A nanobody against a Microviridae nonstructural protein

The starting design was a 120-residue nanobody directed at a nonstructural protein from unclassified Microviridae, possibly a single domain of it. All structures and outcomes here are model predictions, and experiments might show something different.

Target sequence: MLSKLFGIYDSKVGAWLQPFYSQSVGSAERAIERLVADPEHNFCQYASDFTLFELGSFDDATGLHSMLSTPHSLGLFVNYKRRNLEETAVSRVSG

Starting nanobody sequence: EVQLVESGGGLVQAGGSLRLSCAASGFTISNDYMTWYRQAPGKEREWVAAIYSGGRTGYADSVKGRFTISRDNSKNTVYLQMNSLKPEDTAVYYCNVYENLSVDNMKFYWGQGTQVTVSS

Folding the sequences together gives this model.
């Protein structure tokens, strides 16, 4: 079974938060959407300074990671706020 | 449960120094990263400094060269050494911790804050 490995890069510091696993890109993206939607979290206030990346995968049959040659950007956290705004804007257009 | 207790605030003259402490319980500070934020009256809360699990640090431009973030893992405590204090540094200072237990359990925790007042 392959799990996907993700990272969050903090451009204010030039450092990575500890990586995490998820079963899919979609589940990782939904976690970010929840984080940036909460005004009590600094991810909401500083969403332009954090970027989600896919880093690789882990195979539980072999115990080995398969790392991407370059981290693959899944976008700035602010883009995940704009996903919610875009959905809201589409709804408002109908009114 | 994660608890954060800030201390070390007070009244100080411009040019002076203070050392803030943030003691954590229910969380091991060496496992992730901790940050200091501050909020002056009528202003948005602003990021001040961060220290990551690997020891890398970062500072807001307004405090760079004057403030130093550090940690003592044996005391589970993060410090903010504030030198050359200015009236503009007057604020409530909060520590914050990021806890990454899983993709479905990523949480931020805040302390109650400690007041720093810098008189001119």

Residues are numbered sequentially along each chain, not by an antibody scheme. In CDR2, the binder's Tyr52 hydrogen-bonded to target Asp10 and lay across Val13, Ala15, Trp16 and Leu17. Binder Tyr33 in CDR1 and Tyr98 in CDR3 also met Leu17. Further along CDR3, Val103 and Met106 rested on target Phe20, and Asp104 formed a salt bridge with target Arg34. Framework residues Tyr37, Arg45 and Trp47 engaged the target's Asn42, Gln45 and Tyr46. Each candidate was made from the working design, the best so far, and compared with it.

1. In terms of predicted binding, Y33W + G58A was a large step backward. Binder Tyr33 had rested on target Leu17, while Gly58 in CDR2 only grazed Val13. Both mutations added bulk and may have crowded the interface, but the candidate could not be placed reliably, so the cause remained open.

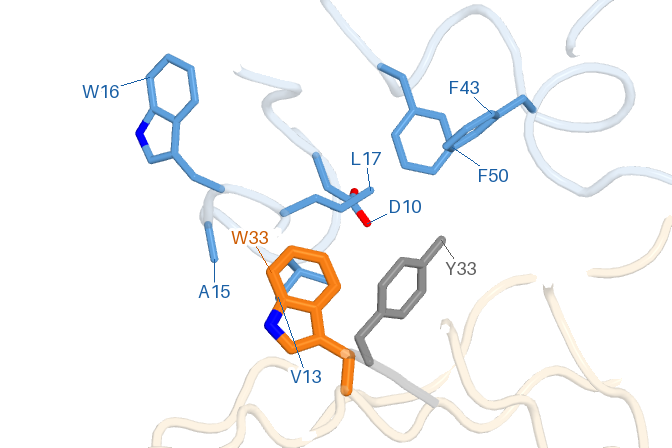
Y33W near target Asp10, Leu17 and Phe43, with the old side chain gray, the new one orange and target residues blue. Throughout, dashed lines are the polar contacts of just the one model drawn; some don't hold up in repeat predictions, and the text doesn't count them.

2. With Y33I applied, binding was expected to be reduced. Isoleucine still touched target Leu17, and binder Val103 even gained contact with Ala31. The contacts did not explain the decline, though a β-branched side chain may fit this site less well than a flat ring.

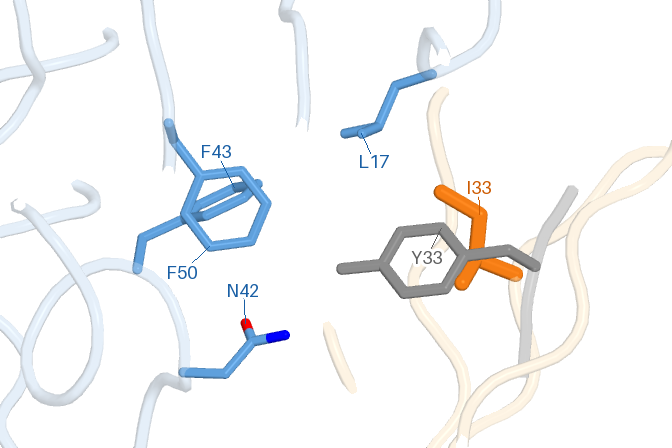
Y33I beside target Leu17, Asn42, Phe43 and Phe50.

3. The R56K + N100I candidate was predicted to bind more tightly than the working design. In CDR2, Arg56 had lain against target Val13 and Ala15; lysine kept Val13 and hydrogen-bonded to the Gly14 backbone. In CDR3, Asn100 gave up a hydrogen bond to the target's Gln18 backbone, and isoleucine settled against Leu17 and Phe20. Covering that nonpolar patch plausibly helped, although neither mutation was tested alone. Both were carried forward.

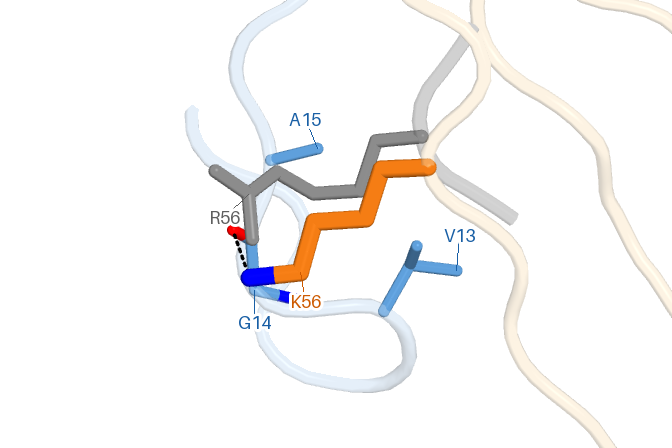
R56K beside target Val13, Gly14 and Ala15.

4. In the model, Y52R + M106H left the binder far worse at binding, with no dependable arrangement on the target. Tyr52 had spanned the target from Asp10 to Leu17, and Met106 had covered Phe20 and Leu35. Either polar replacement could have been a poor match for these largely nonpolar surfaces.

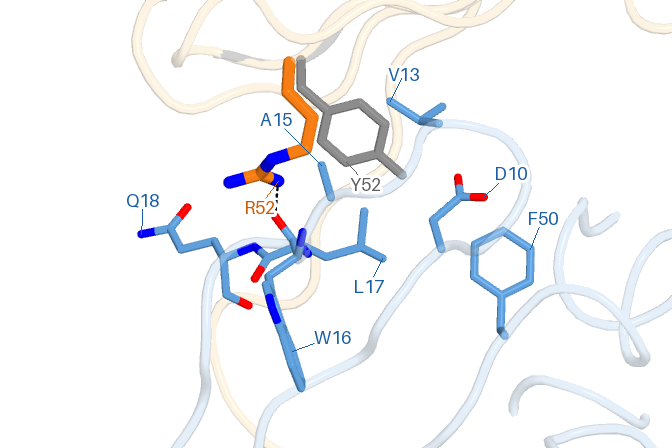
Y52R near target Asp10, Val13, Ala15, Trp16 and Leu17.

5. For K56F, the prediction was that binding deteriorated sharply. Lysine had touched target Val13 and bonded to the Gly14 backbone, which a phenyl ring cannot do. No trustworthy complex emerged, so it was unclear whether the ring's bulk or its lack of polarity mattered more.

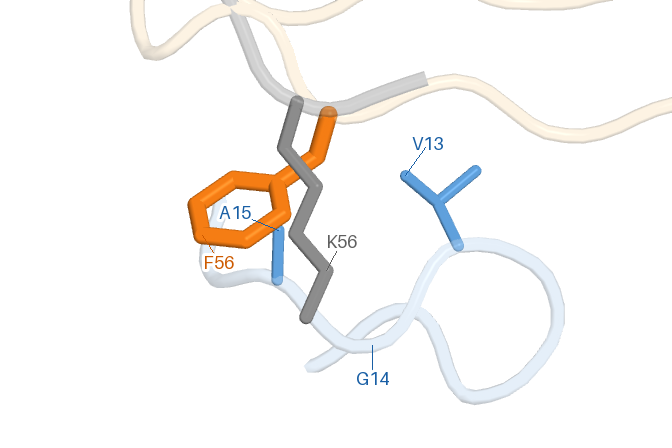
K56F beside target Val13, Gly14 and Ala15.

6. As to computed binding, A50Y + I100A was a major setback, and the binder's position became uncertain. Ala50 in CDR2 had only brushed target Val13, and tyrosine may have lacked room there. Alanine at 100 was probably too short to cover target Leu17 and Phe20 as isoleucine had.

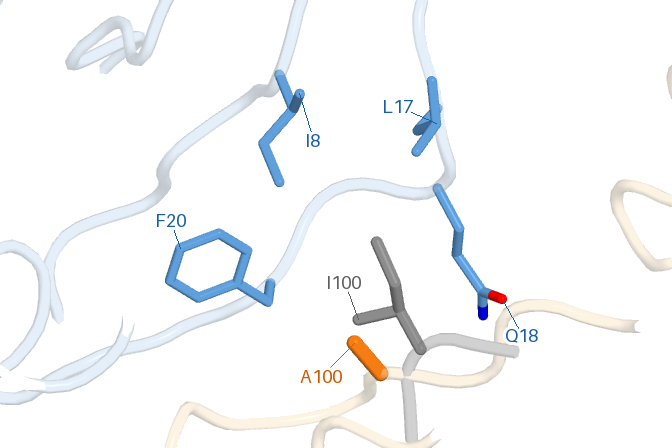
I100A near target Ile8, Leu17, Gln18 and Phe20.

7. With Y98F in place, predicted binding was enhanced. The CDR3 ring kept target Leu17 and Phe43 and added Leu35, suggesting that this hydrophobic site was better filled without a hydroxyl. The framework contacts shifted too: binder Tyr37 left Tyr46 and bonded to His41 and the Asn42 backbone, while Trp47 lost Val13 and its backbone bond to Tyr46. Y98F joined the working design.

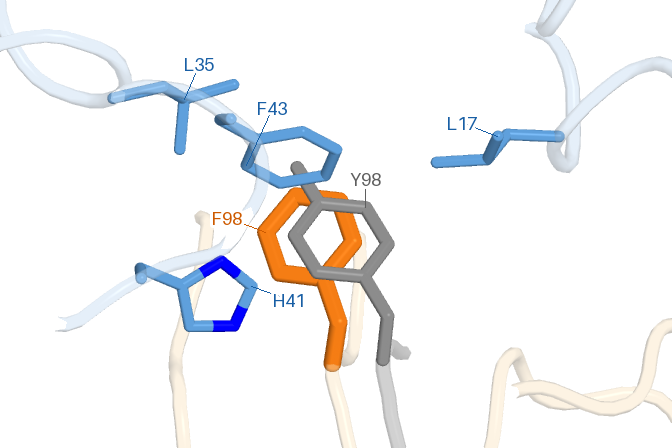
Y98F among target Leu17, Leu35, His41 and Phe43.

8. The I29V + E99M candidate bound more tightly than the working design in the model. Neither position, in CDR1 and CDR3 respectively, held a steady contact with the target before or after. Elsewhere, binder Asp61 gained a salt bridge to target Lys12, while Tyr37 and Asn96 lost hydrogen bonds to His41 and Lys56 stopped packing against Gly14. The benefit may have been indirect, perhaps through loop shape. Both mutations were kept.

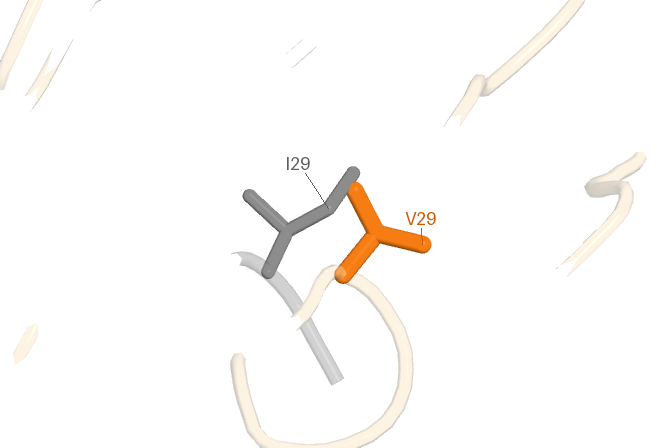
I29V, with no target residue near enough to be drawn.

9. V103P appeared in the model to leave the binder much worse at binding. Valine had by now contacted target Phe20, Ser22 and Ser27. Proline kept Ser22 and the backbone hydrogen bond to Arg34 but lost the rest. Reduced packing, and perhaps a constrained CDR3 backbone, could account for the drop.

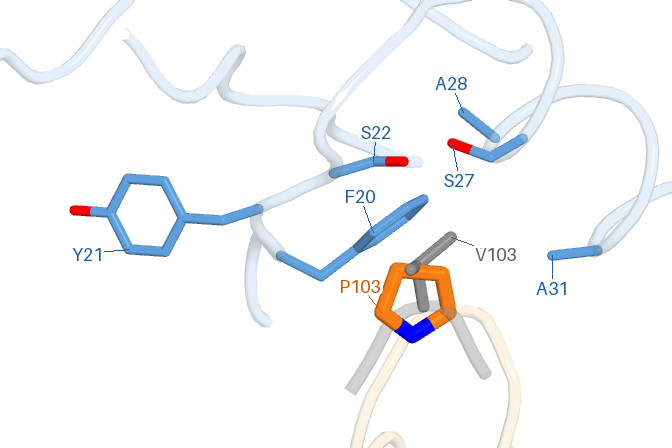
V103P near target Phe20, Ser22, Ser27 and Ala31.

10. The result for T57M + M106V was a steep fall in predicted binding. Position 57 in CDR2 stayed at the fringe of target Val13 with either residue. Met106 had reached target Phe20, Ala31 and Leu35, whereas valine scarcely met Leu35. That loss of reach was the likelier cause, though it was not isolated.

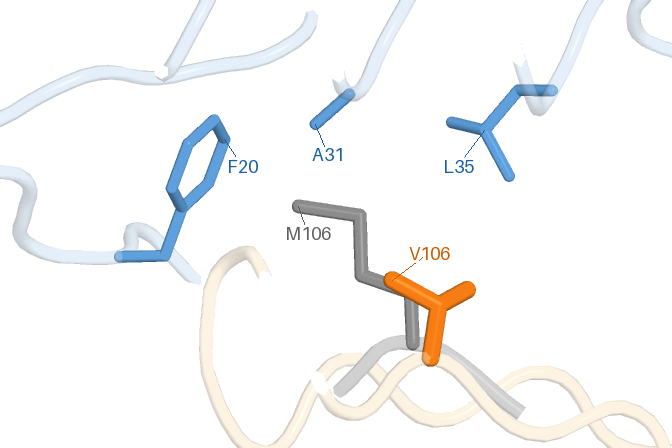
M106V near target Phe20, Ala31 and Leu35.

11. In terms of predicted binding, N31Q + Y52L was neither a gain nor a loss. CDR1 position 31 lost its backbone hydrogen bond to target Gln18. Leu52 kept target Val13, Ala15 and Leu17 but surrendered Asp10 and Trp16. Binder Tyr33 switched its hydrogen bond from Asn42 to Asp10 and met Phe50, possibly compensating amid other shifts in the framework contacts. The working design stayed as it was.

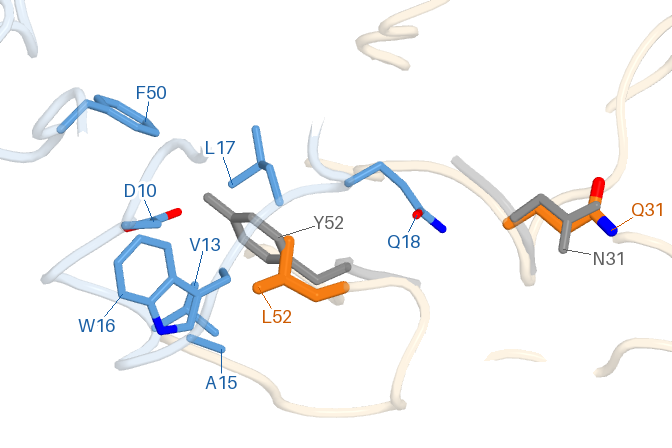
Y52L and N31Q near target Asp10, Val13, Leu17 and Gln18.

12. With K56R + V103I applied, modelled binding was reduced. Arg56 preserved the bond to the target's Gly14 backbone but lost Val13. Ile103 kept target Phe20 and Ser22, traded Ser27 for Ala31, and lost the backbone bond to Arg34. Both replacements were similar in chemistry but larger, so fit may have been the problem at either site.

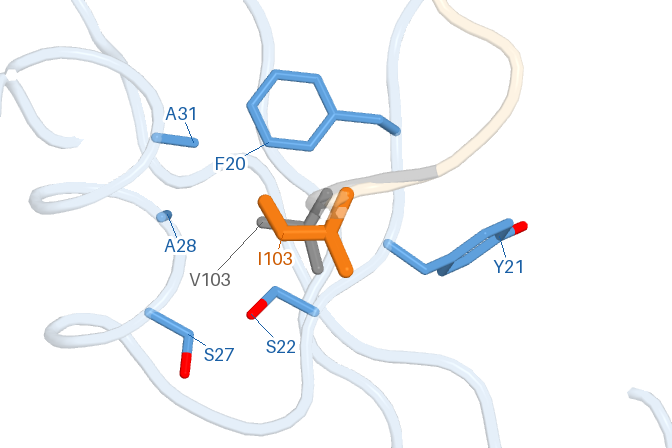
V103I near target Phe20, Ser22, Ser27 and Ala31.

13. The I100N + D104E candidate was predicted to bind far less tightly than the working design. Asn100 recovered its bond to the target's Gln18 backbone at the expense of packing against Leu17 and Phe20. Glu104 retained the negative charge but not the salt bridge to target Arg34, suggesting that side-chain length mattered. New bonds from binder Tyr37 and Asn96 to His41 did not make up the difference.

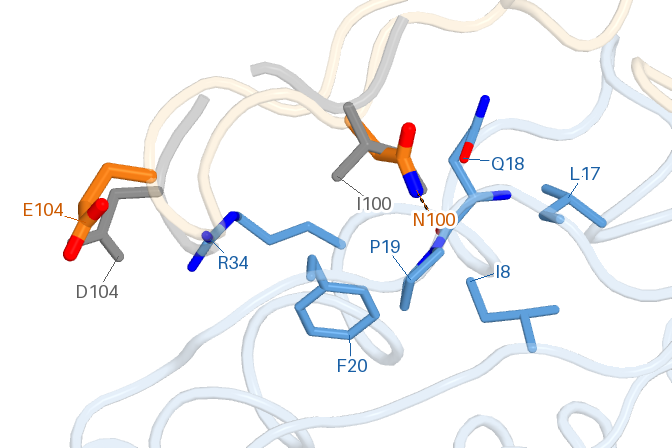
I100N and D104E near target Leu17, Gln18, Phe20 and Arg34.

14. In the model, Y33L + K56S left the binder no better or worse at binding. Leu33 made only marginal contact with target Leu17 and lost the bond to Asn42. Ser56 lost the Gly14 bond and merely skimmed Val13 and Ala15, and the salt bridge from binder Asp61 to Lys12 also disappeared. The contacts did not explain this tolerance, but these interactions seemed dispensable. Neither mutation was adopted.

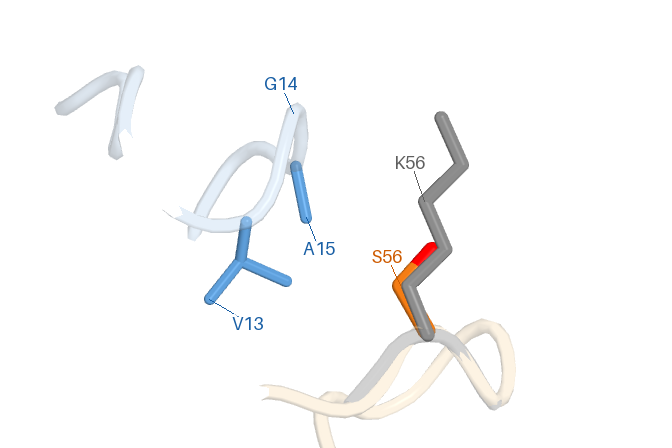
K56S beside target Val13, Gly14 and Ala15.

15. For Y52P + F98I, the prediction was that binding deteriorated. Pro52 retained only target Val13 and Ala15, and Ile98 kept Leu17 and Phe43 but lost Leu35. Binder Tyr33 again turned toward Asp10. Unlike leucine in candidate 11, proline did not reach Leu17, so thinner hydrophobic packing at either position may have contributed.

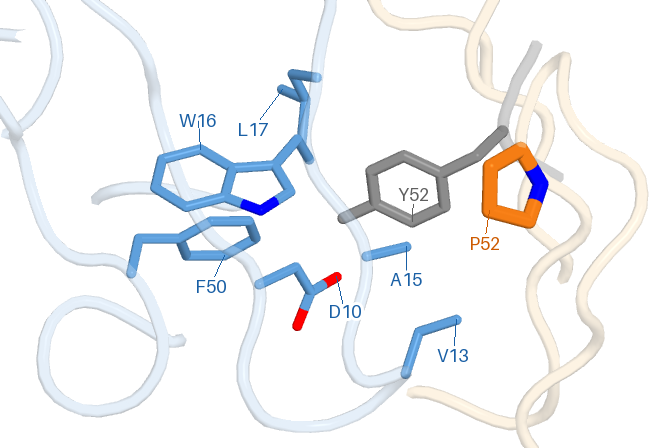
Y52P near target Asp10, Val13, Ala15 and Leu17.

16. In computed binding, Y33D + I100V was a large step backward. Asp33 still touched target Leu17 and exchanged the Asn42 bond for one to the Gln18 backbone. Val100 kept Phe20 but lost Leu17, while binder Tyr52 slipped off Ala15 and Trp16. A charge beside a nonpolar patch and a shorter side chain covering it were both plausible liabilities.

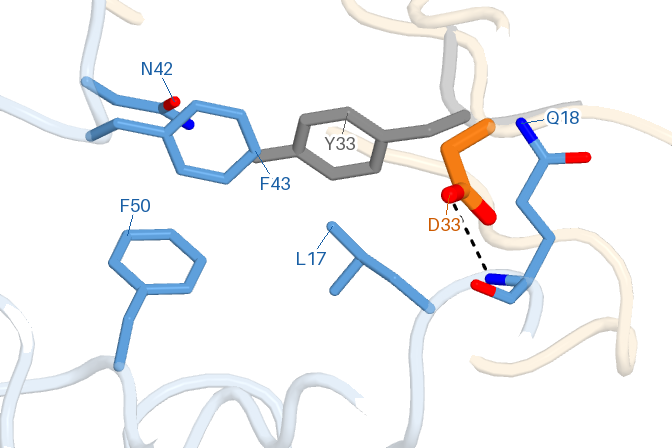
Y33D near target Leu17, Gln18, Asn42 and Phe43.

The best design overall was candidate 8, carrying I29V + R56K + Y98F + E99M + N100I. It was predicted to bind far better than the starting design, with a confidently modelled interface.

Final nanobody sequence: EVQLVESGGGLVQAGGSLRLSCAASGFTVSNDYMTWYRQAPGKEREWVAAIYSGGKTGYADSVKGRFTISRDNSKNTVYLQMNSLKPEDTAVYYCNVFMILSVDNMKFYWGQGTQVTVSS

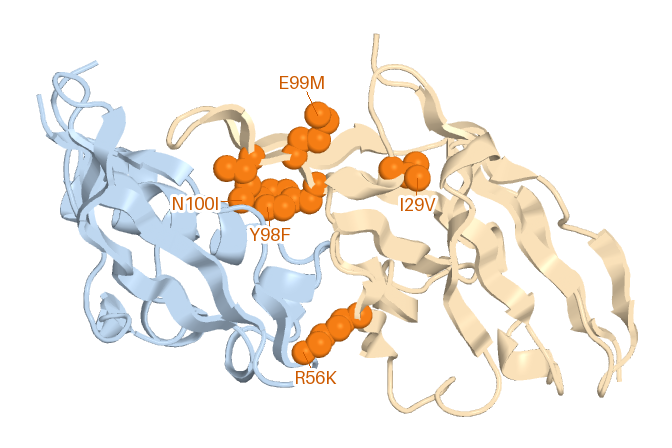
The final complex, with the target pale blue, the binder pale orange and side chains that differ from the start shown as orange spheres.

The predictions favored a binder that covered the target's hydrophobic surface at Leu17, Phe20, Leu35 and Phe43. CDR3 did this best with phenylalanine at 98, isoleucine at 100, valine at 103 and a long methionine at 106, alongside Asp104 paired with target Arg34. Framework Tyr37, Arg45 and Trp47 held the target's stretch from His41 to Tyr46. Binder positions 33 and 52 were suited by tyrosine, though each accepted leucine in a paired mutation, and position 56 took lysine or, alongside Leu33, serine. The clearest things to avoid were isoleucine at 33, phenylalanine at 56 and proline at 103. On evidence from paired mutations only, the predictions also disfavored shorter or polar residues at 100 and 106, charges at 33 and 52, and a longer acid at 104.